The target is a transposase putative helix-turn-helix domain-containing protein from Lactobacillus.

Target sequence: MLKGIKLRLYPNRTQQNQLEQIFGNDRFVWNQMLAMMNERYQNNKALPFLGKFKLNYLLKPLKKEYPFLKNSDSSSLQVVNEFLTQSWKNFFQDKSGQIGKPRFHSRKYLKKSYTGKSTIRITGKRYLKIPKLGYVKTSKTGVLQKKYSRHRHLVNY

Starting minibinder: MIDKNLSKNEIEMYIHRLKVFGGGFSPAKVEAIYEAMKANKEKISPEDKKILKELSEELYPQFLELV

Predicted starting complex, target first:
């Protein structure tokens, strides 16, 4: 099981623009998949739960229909599906009624975090190599680089 | 409100959604998808026709006409 490492990023202006496109793509995928899951749930509440792998199957045709999604790395879009299905699972499993269904994200939704899996590499003491972004400056993490080469990276911008 | 002039990519998208949803579309929406695909039958790939055949056997017999 991968452990999470949280790092602060200091992207340059070009990388900032790329990250904002990636965050917009994440909102788009979240909303597209949520709309489909809502429709399915409303039509037949007895159908089996859709897991993240079923939603990942739909990413290929979605990228064909919306080519701007190709600017995002495939694994980062899969993380969106992972978070969305976990939010639905939490709703179904909550007997207290405190956890609601996942909600649509508006354009005002200001996500500033990128979650990577094994596709992010620590390079040197102050850089991460992030798919599609290249080398992004980060906080000093040289000590962690030697011990945790297979960590899941949650990085803030 | 499905556009009757579907692209190949839109057809692929609907077919894959039908497969994943496992009967989760309303009958009216399935019929609208069927009619739109019928109007664009020449754009359906052989790979997608294989999926449509499976769907016709399991859930939606009308799709057999498009195979």
């Amino acid at each position: 099981m991968l452990k999470g490492i949280k790092l602060r990023l200091y992207p340059n202006r070009t990388q900032q623009n790329q990250l904002e496109q990636i965050f917009g793509n994440d909102r788009f995928v979240w909303n597209q998949m949520l709309a489909m899951m809502n429709e399915r749930y409303q039509n037949n509440k007895a159908l089996p739960f859709l897991g993240k792998f079923k939603l990942n199957y739909l990413l290929k045709p979605l990228k064909k229909e919306y080519p701007f999604l190709k600017n995002s790395d495939s694994s980062s879009l899969q993380v969106v599906n992972e978070f969305l299905t976990q939010s639905w699972k939490n709703f179904f499993q909550d007997k207290s009624g405190q956890i609601g269904k996942p909600r649509f994200h508006s354009r005002k939704y200001l996500k500033k975090s990128y979650t990577g899996k094994s596709t992010i590499r620590i390079t040197g003491k102050r850089y991460l190599k992030i798919p599609k972004l290249g080398y992004v400056k980060t906080s000093k993490t040289g000590v962690l680089q030697k011990k945790y080469s297979r960590h899941r990276h949650l990085v803030n911008y | 409100m499905i556009d009757k002039n579907l692209s190949k990519n839109e057809i692929e998208m609907y077919i894959h959604r039908l497969k994943v949803f496992g009967g989760g579309f309303s009958p009216a929406k399935v019929e609208a998808i069927y009619e739109a695909m019928k109007a664009n039958k020449e754009k359906i790939s052989p790979e997608d026709k294989k999926i449509l055949k499976e769907l016709s056997e399991e859930l939606y017999p009308q799709f057999l006409e498009l195979v």

All structures and binding outcomes here are computational predictions, not measurements.

Problem: Is the interaction with the target likely to be reinforced by Ile51Leu in the binder?

Solution: No, it is likely left as is. Both side chains only graze target Tyr57 from the binder's third helix, so there seems little to gain or lose. The starting sequence remains the working design.

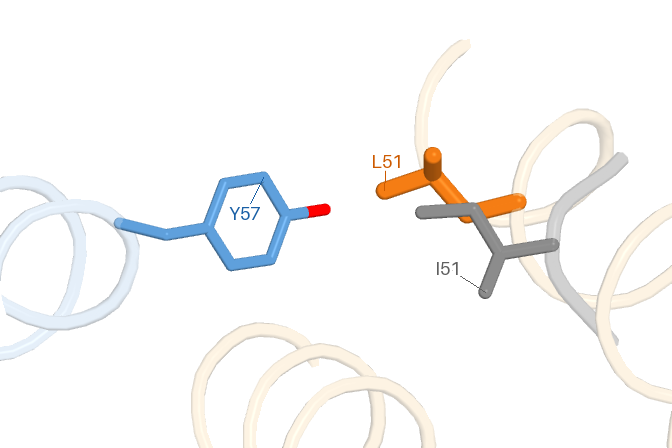
Ile51Leu beside target Tyr57, with the old side chain in gray, the new one in orange and the target in blue. Throughout, dashed lines are the polar contacts of just the one model drawn; the discussion ignores those that don't recur across predictions.

Problem: What does Met13Leu do to binding?

Solution: It enhances predicted binding. Met13, in the binder's first helix, just brushes target Pro61 and Glu65, whereas leucine settles against both and against Leu62. Its compact, nonpolar shape probably fills this patch better than flexible methionine. Leu13 joins the working design.

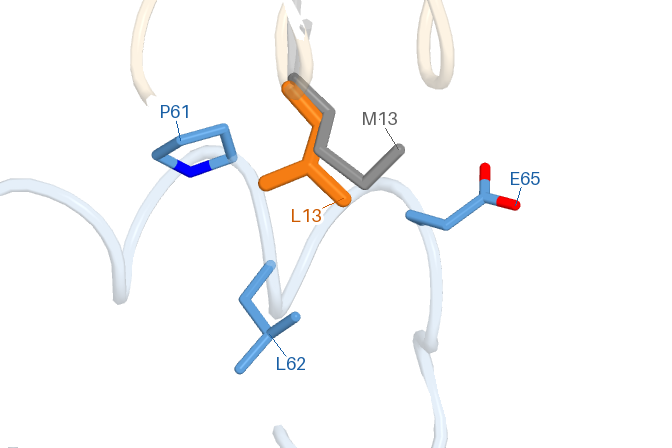
Met13Leu with target Pro61, Leu62 and Glu65.

Problem: Does the Glu10Asp mutant bind better or worse than the working design?

Solution: Far worse, by prediction. Glu10, in the binder's first helix, lies near the likewise negative target Glu65. Aspartate adds a backbone hydrogen bond to that residue but keeps the charge, which a shorter side chain may struggle to steer away. A salt bridge from binder Arg17 to target Glu39 also disappears. Glu10 stays.

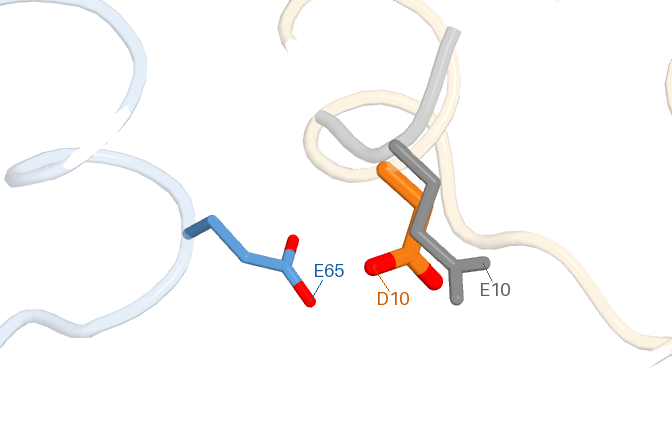
Glu10Asp beside target Glu65.

Problem: Is Leu13His likely to reinforce the interaction?

Solution: No, it likely undermines it. Histidine keeps contact with target Pro61 and hydrogen-bonds to Glu65, but gives up Leu62, and binder Arg17 loses its salt bridge. A polar bond seems a poor trade for leucine's nonpolar fit, so Leu13 is kept.

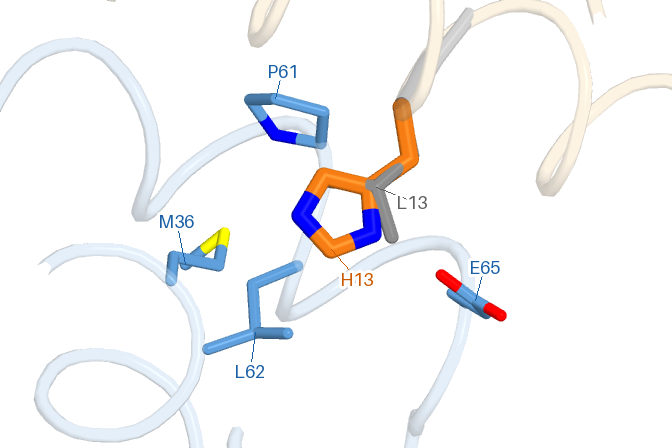
Leu13His with target Met36, Pro61, Leu62 and Glu65.

Problem: How does Val20Leu affect binding?

Solution: It impairs computed binding. From the binder's first helix, Val20 nestles among target Leu50, Lys54, Tyr57 and Leu58. Leucine loses Tyr57, and binder Leu13, Lys19 and Lys29 each lose some packing too. The larger side chain may nudge the helix out of place. Val20 remains.

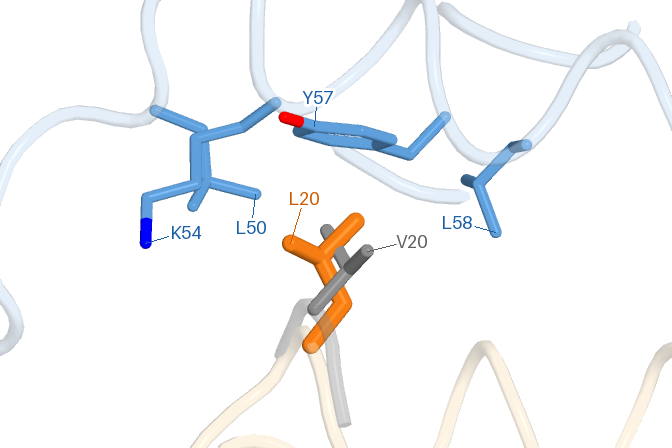
Val20Leu among target Leu50, Lys54, Tyr57 and Leu58.

Problem: Would a Lys29Arg mutant bind better or worse than the working design?

Solution: Neither; predicted binding is about the same. Lys29, in the binder's second helix, rests against target Glu39 and forms a salt bridge with it. Arginine keeps the bridge, which may be the part that matters. Binder Arg17 and Phe21 each gain and lose contacts, with no net benefit. The change is not adopted.

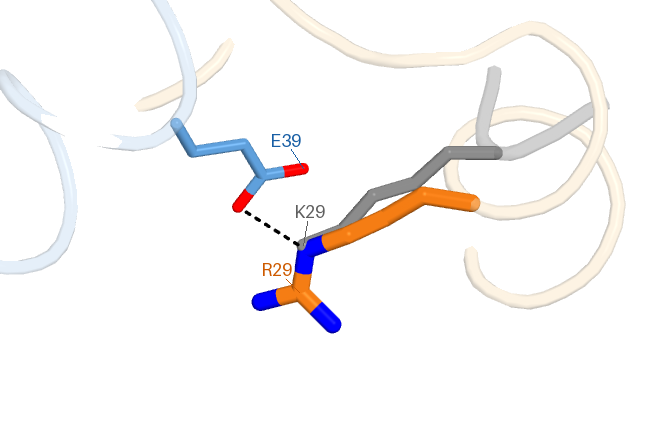
Lys29Arg beside target Glu39.

Problem: Is the interaction likely to be strengthened by His16Leu?

Solution: No, it is likely weakened severely. His16, in the binder's first helix, lies against target Tyr57 and Pro61 and hydrogen-bonds to the tyrosine. Leucine touches both but cannot make that bond, and binder Glu12, Arg17 and Lys19 also lose contacts. Histidine's flat, polar ring may help seat this whole stretch, and it is retained.

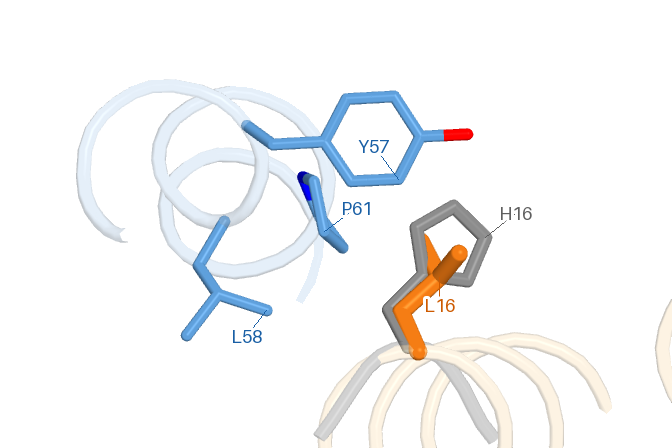
His16Leu with target Tyr57, Leu58 and Pro61.

Problem: What does Ser26Thr do to binding?

Solution: It leaves modelled binding essentially unchanged. Either residue in this binder loop only skims target Asn43. Elsewhere, binder Val20 loses contact with target Lys54, and binder His16 loses its hydrogen bond, suggesting that this bond alone does not explain the previous result. Ser26 stays.

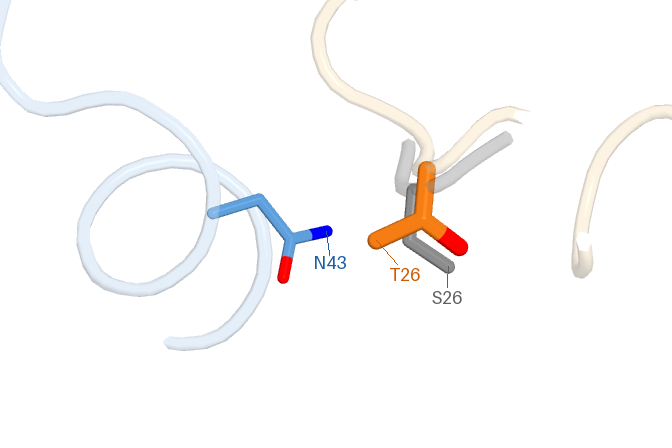
Ser26Thr near target Asn43.

Problem: If I order the Gly24Trp mutant, should I expect better or worse binding?

Solution: Expect much worse. The backbone of Gly24, in the same binder loop, hydrogen-bonds to target Asn43. With tryptophan, the complex cannot be modelled reliably, so there are no new contacts to interpret. The loop may need glycine's small size or backbone freedom, and Gly24 is kept.

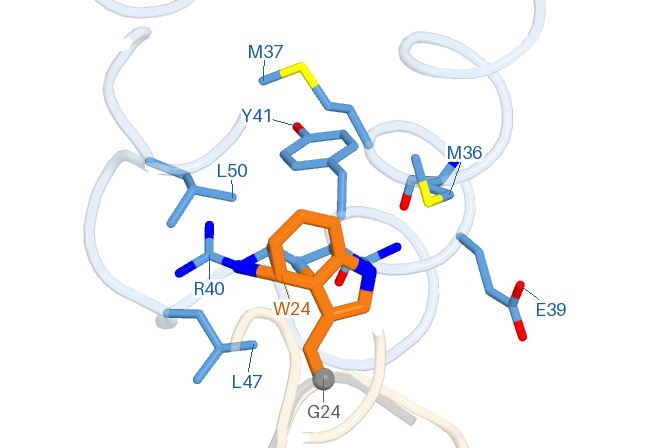
Gly24Trp with target Met36, Met37, Glu39, Arg40, Tyr41, Leu47 and Leu50.

Problem: Is Arg17Gln likely to reinforce the interaction?

Solution: Yes, it likely does. Arg17, in the binder's first helix, contacts target Met36 and Leu58 and forms a salt bridge with Glu39. Glutamine keeps only Met36, but binder Phe21 now reaches target Met37 and Leu58. A smaller, neutral neighbor may let that ring settle further into the nonpolar surface. Gln17 enters the working design.

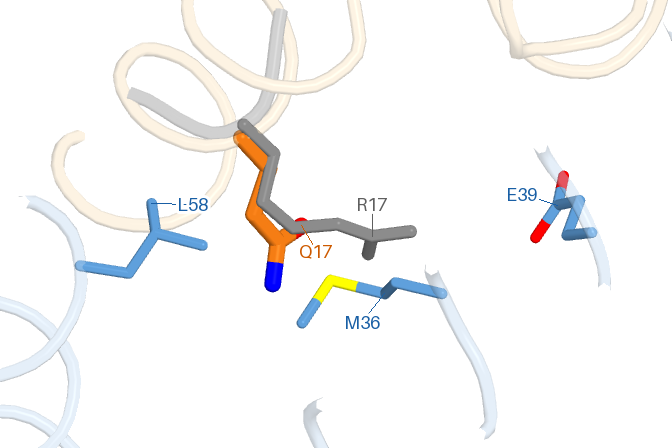
Arg17Gln with target Met36, Glu39 and Leu58.

Problem: What effect does Asn9Met have on binding?

Solution: It sharply impairs predicted binding. Asn9, early in the binder's first helix, touches target Lys64 and Glu65 and hydrogen-bonds to the Lys64 backbone. Methionine merely leans on Lys64, and binder Phe21 loses target Met37. The asparagine amide probably pins this end of the helix, and it stays.

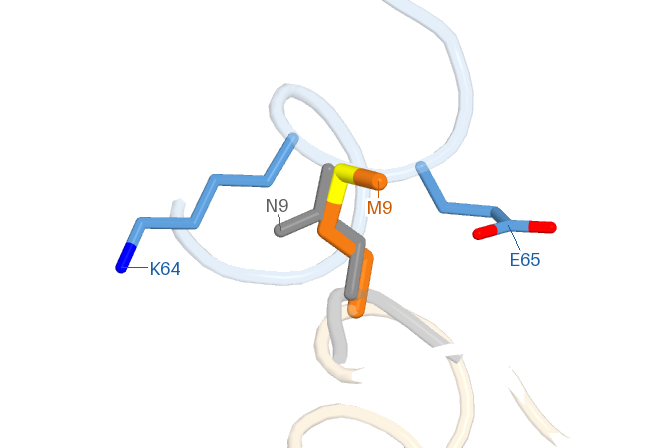
Asn9Met with target Lys64 and Glu65.

Problem: Does the Lys29Tyr mutant bind better or worse than the working design?

Solution: Worse; computed binding drops steeply. Lysine pairs with target Glu39, while tyrosine finds no lasting partner on the target. Since arginine is tolerated here, the missing positive charge is the likely cause. Lys29 remains.

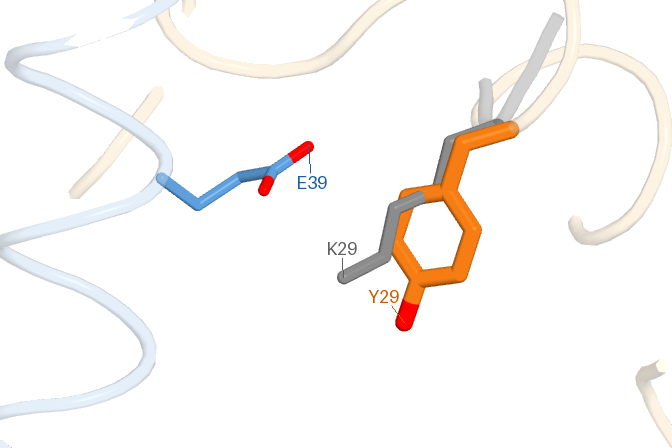
Lys29Tyr beside target Glu39.

Problem: With Gln17 now in the binder, is Lys29Arg likely to reinforce the interaction?

Solution: No, it likely leaves it as is. Arginine again preserves the salt bridge to target Glu39 without lysine's packing. Binder Phe25 gains contact with target Met36, and binder Ser26 a backbone hydrogen bond to target Glu39, while binder Glu12 stops packing against target Lys64. These shifts appear to balance, and lysine is kept.

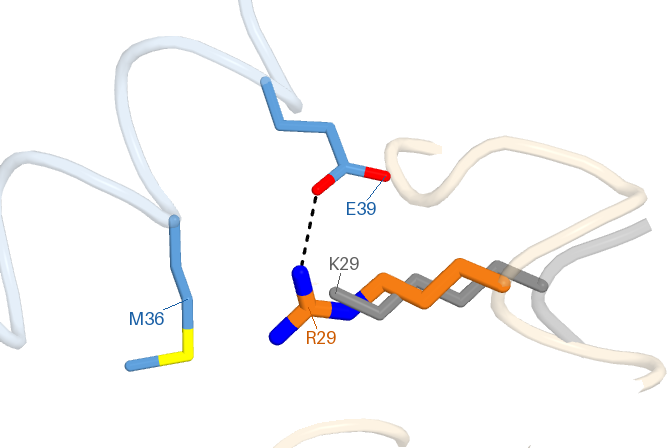
Lys29Arg with target Met36 and Glu39.

Problem: What does Phe25Ile do to binding?

Solution: Predicted binding is about unchanged. Phe25, in the binder's loop, lies against target Glu39, whereas isoleucine only grazes target Glu39 and Asn43. The ring's contact apparently contributes little. The working design keeps Phe25.

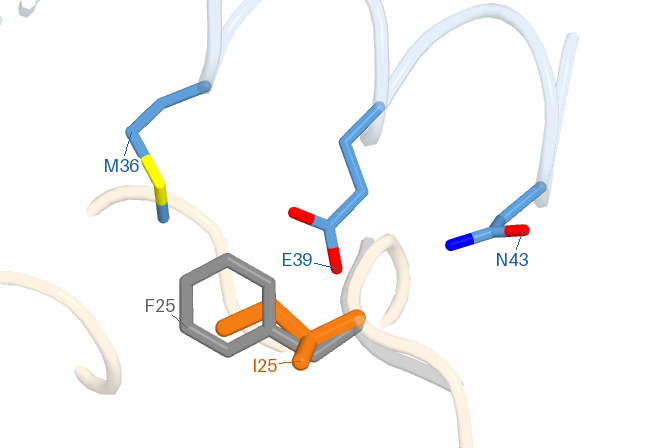
Phe25Ile with target Met36, Glu39 and Asn43.

Problem: Would the Leu13Ile mutant bind better or worse?

Solution: It is predicted to bind far worse. Leucine fits against target Pro61, Leu62 and Glu65, but the mutant yields no trustworthy arrangement, so contacts cannot explain the drop. Isoleucine branches closer to the backbone, which may suit neither the helix nor this patch. Leu13 stays.

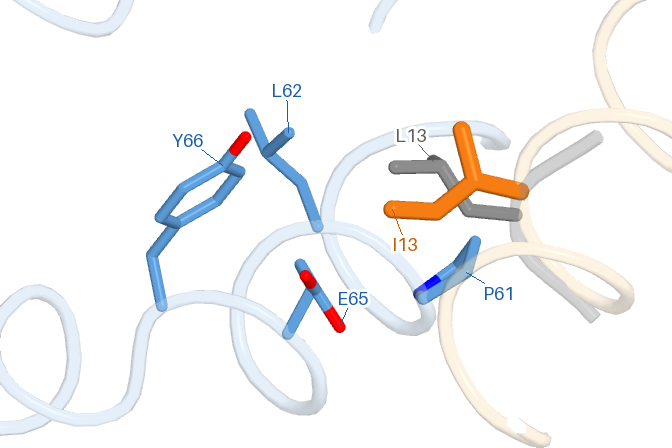
Leu13Ile with target Pro61, Leu62, Glu65 and Tyr66.

Problem: Is the interaction likely to be reinforced by Leu13Ser?

Solution: No, it is likely undermined badly. Serine hydrogen-bonds to target Glu65 but gives up all of leucine's packing, and binder Phe21 loses target Met37. As with histidine, a polar bond seems unable to replace nonpolar contact. Leucine is retained.

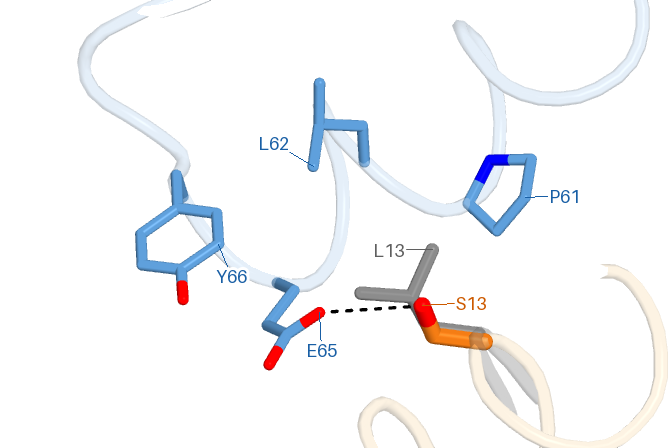
Leu13Ser with target Pro61, Leu62, Glu65 and Tyr66.

Problem: How does Glu10Ala affect binding?

Solution: It enhances modelled binding. Glutamate presses a negative charge against target Glu65, while neutral alanine makes a backbone hydrogen bond to it. Aspartate makes that bond too and fares badly, so relief of charge repulsion is the likelier explanation. Ala10 is carried forward.

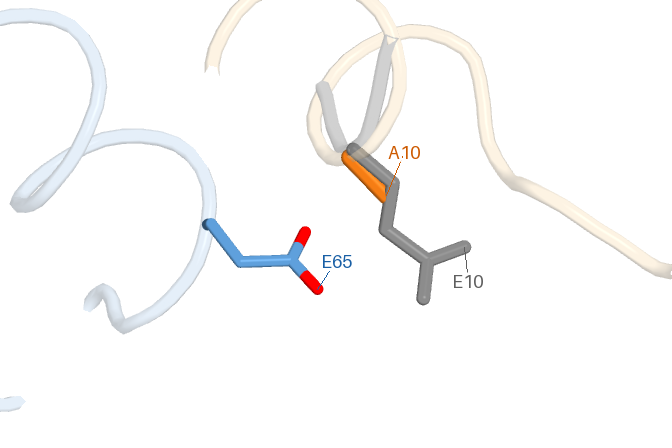
Glu10Ala beside target Glu65.

The best design of the series is Glu10Ala/Met13Leu/Arg17Gln. It is predicted to bind far better than the start, and its interface is modelled with confidence.

Final sequence: MIDKNLSKNAIELYIHQLKVFGGGFSPAKVEAIYEAMKANKEKISPEDKKILKELSEELYPQFLELV

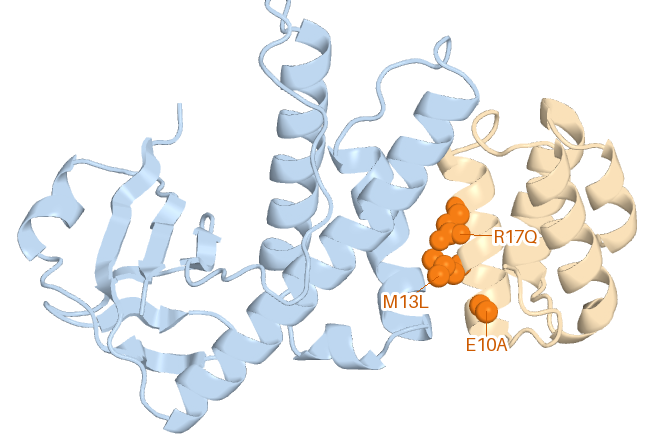
The final complex, with the target in pale blue, the binder in pale orange and the side chains of Glu10Ala/Met13Leu/Arg17Gln as orange spheres.

The predictions favor a binder whose first helix carries the interface with closely fitted nonpolar side chains. That means Leu13 against target Pro61 and Leu62, and Val20 among target Leu50, Lys54, Tyr57 and Leu58. Binder Phe21, though never varied, covers a broad patch that includes target Met36, Met37 and Leu58, apparently helped by glutamine rather than arginine at position 17.

Around that core, they favor specific polar partners: binder Asn9 for the backbone of target Lys64, binder His16 for target Tyr57, and lysine or arginine at binder position 29 for target Glu39. Binder position 10 does best with small, neutral alanine, while positions 25, 26 and 51 tolerate the changes tried.

On the binder, the predictions argue against a negative charge at position 10, polar residues or isoleucine at 13, extra bulk at 20 or 24, nonpolar replacements at 9 or 16, and losing the positive charge at 29.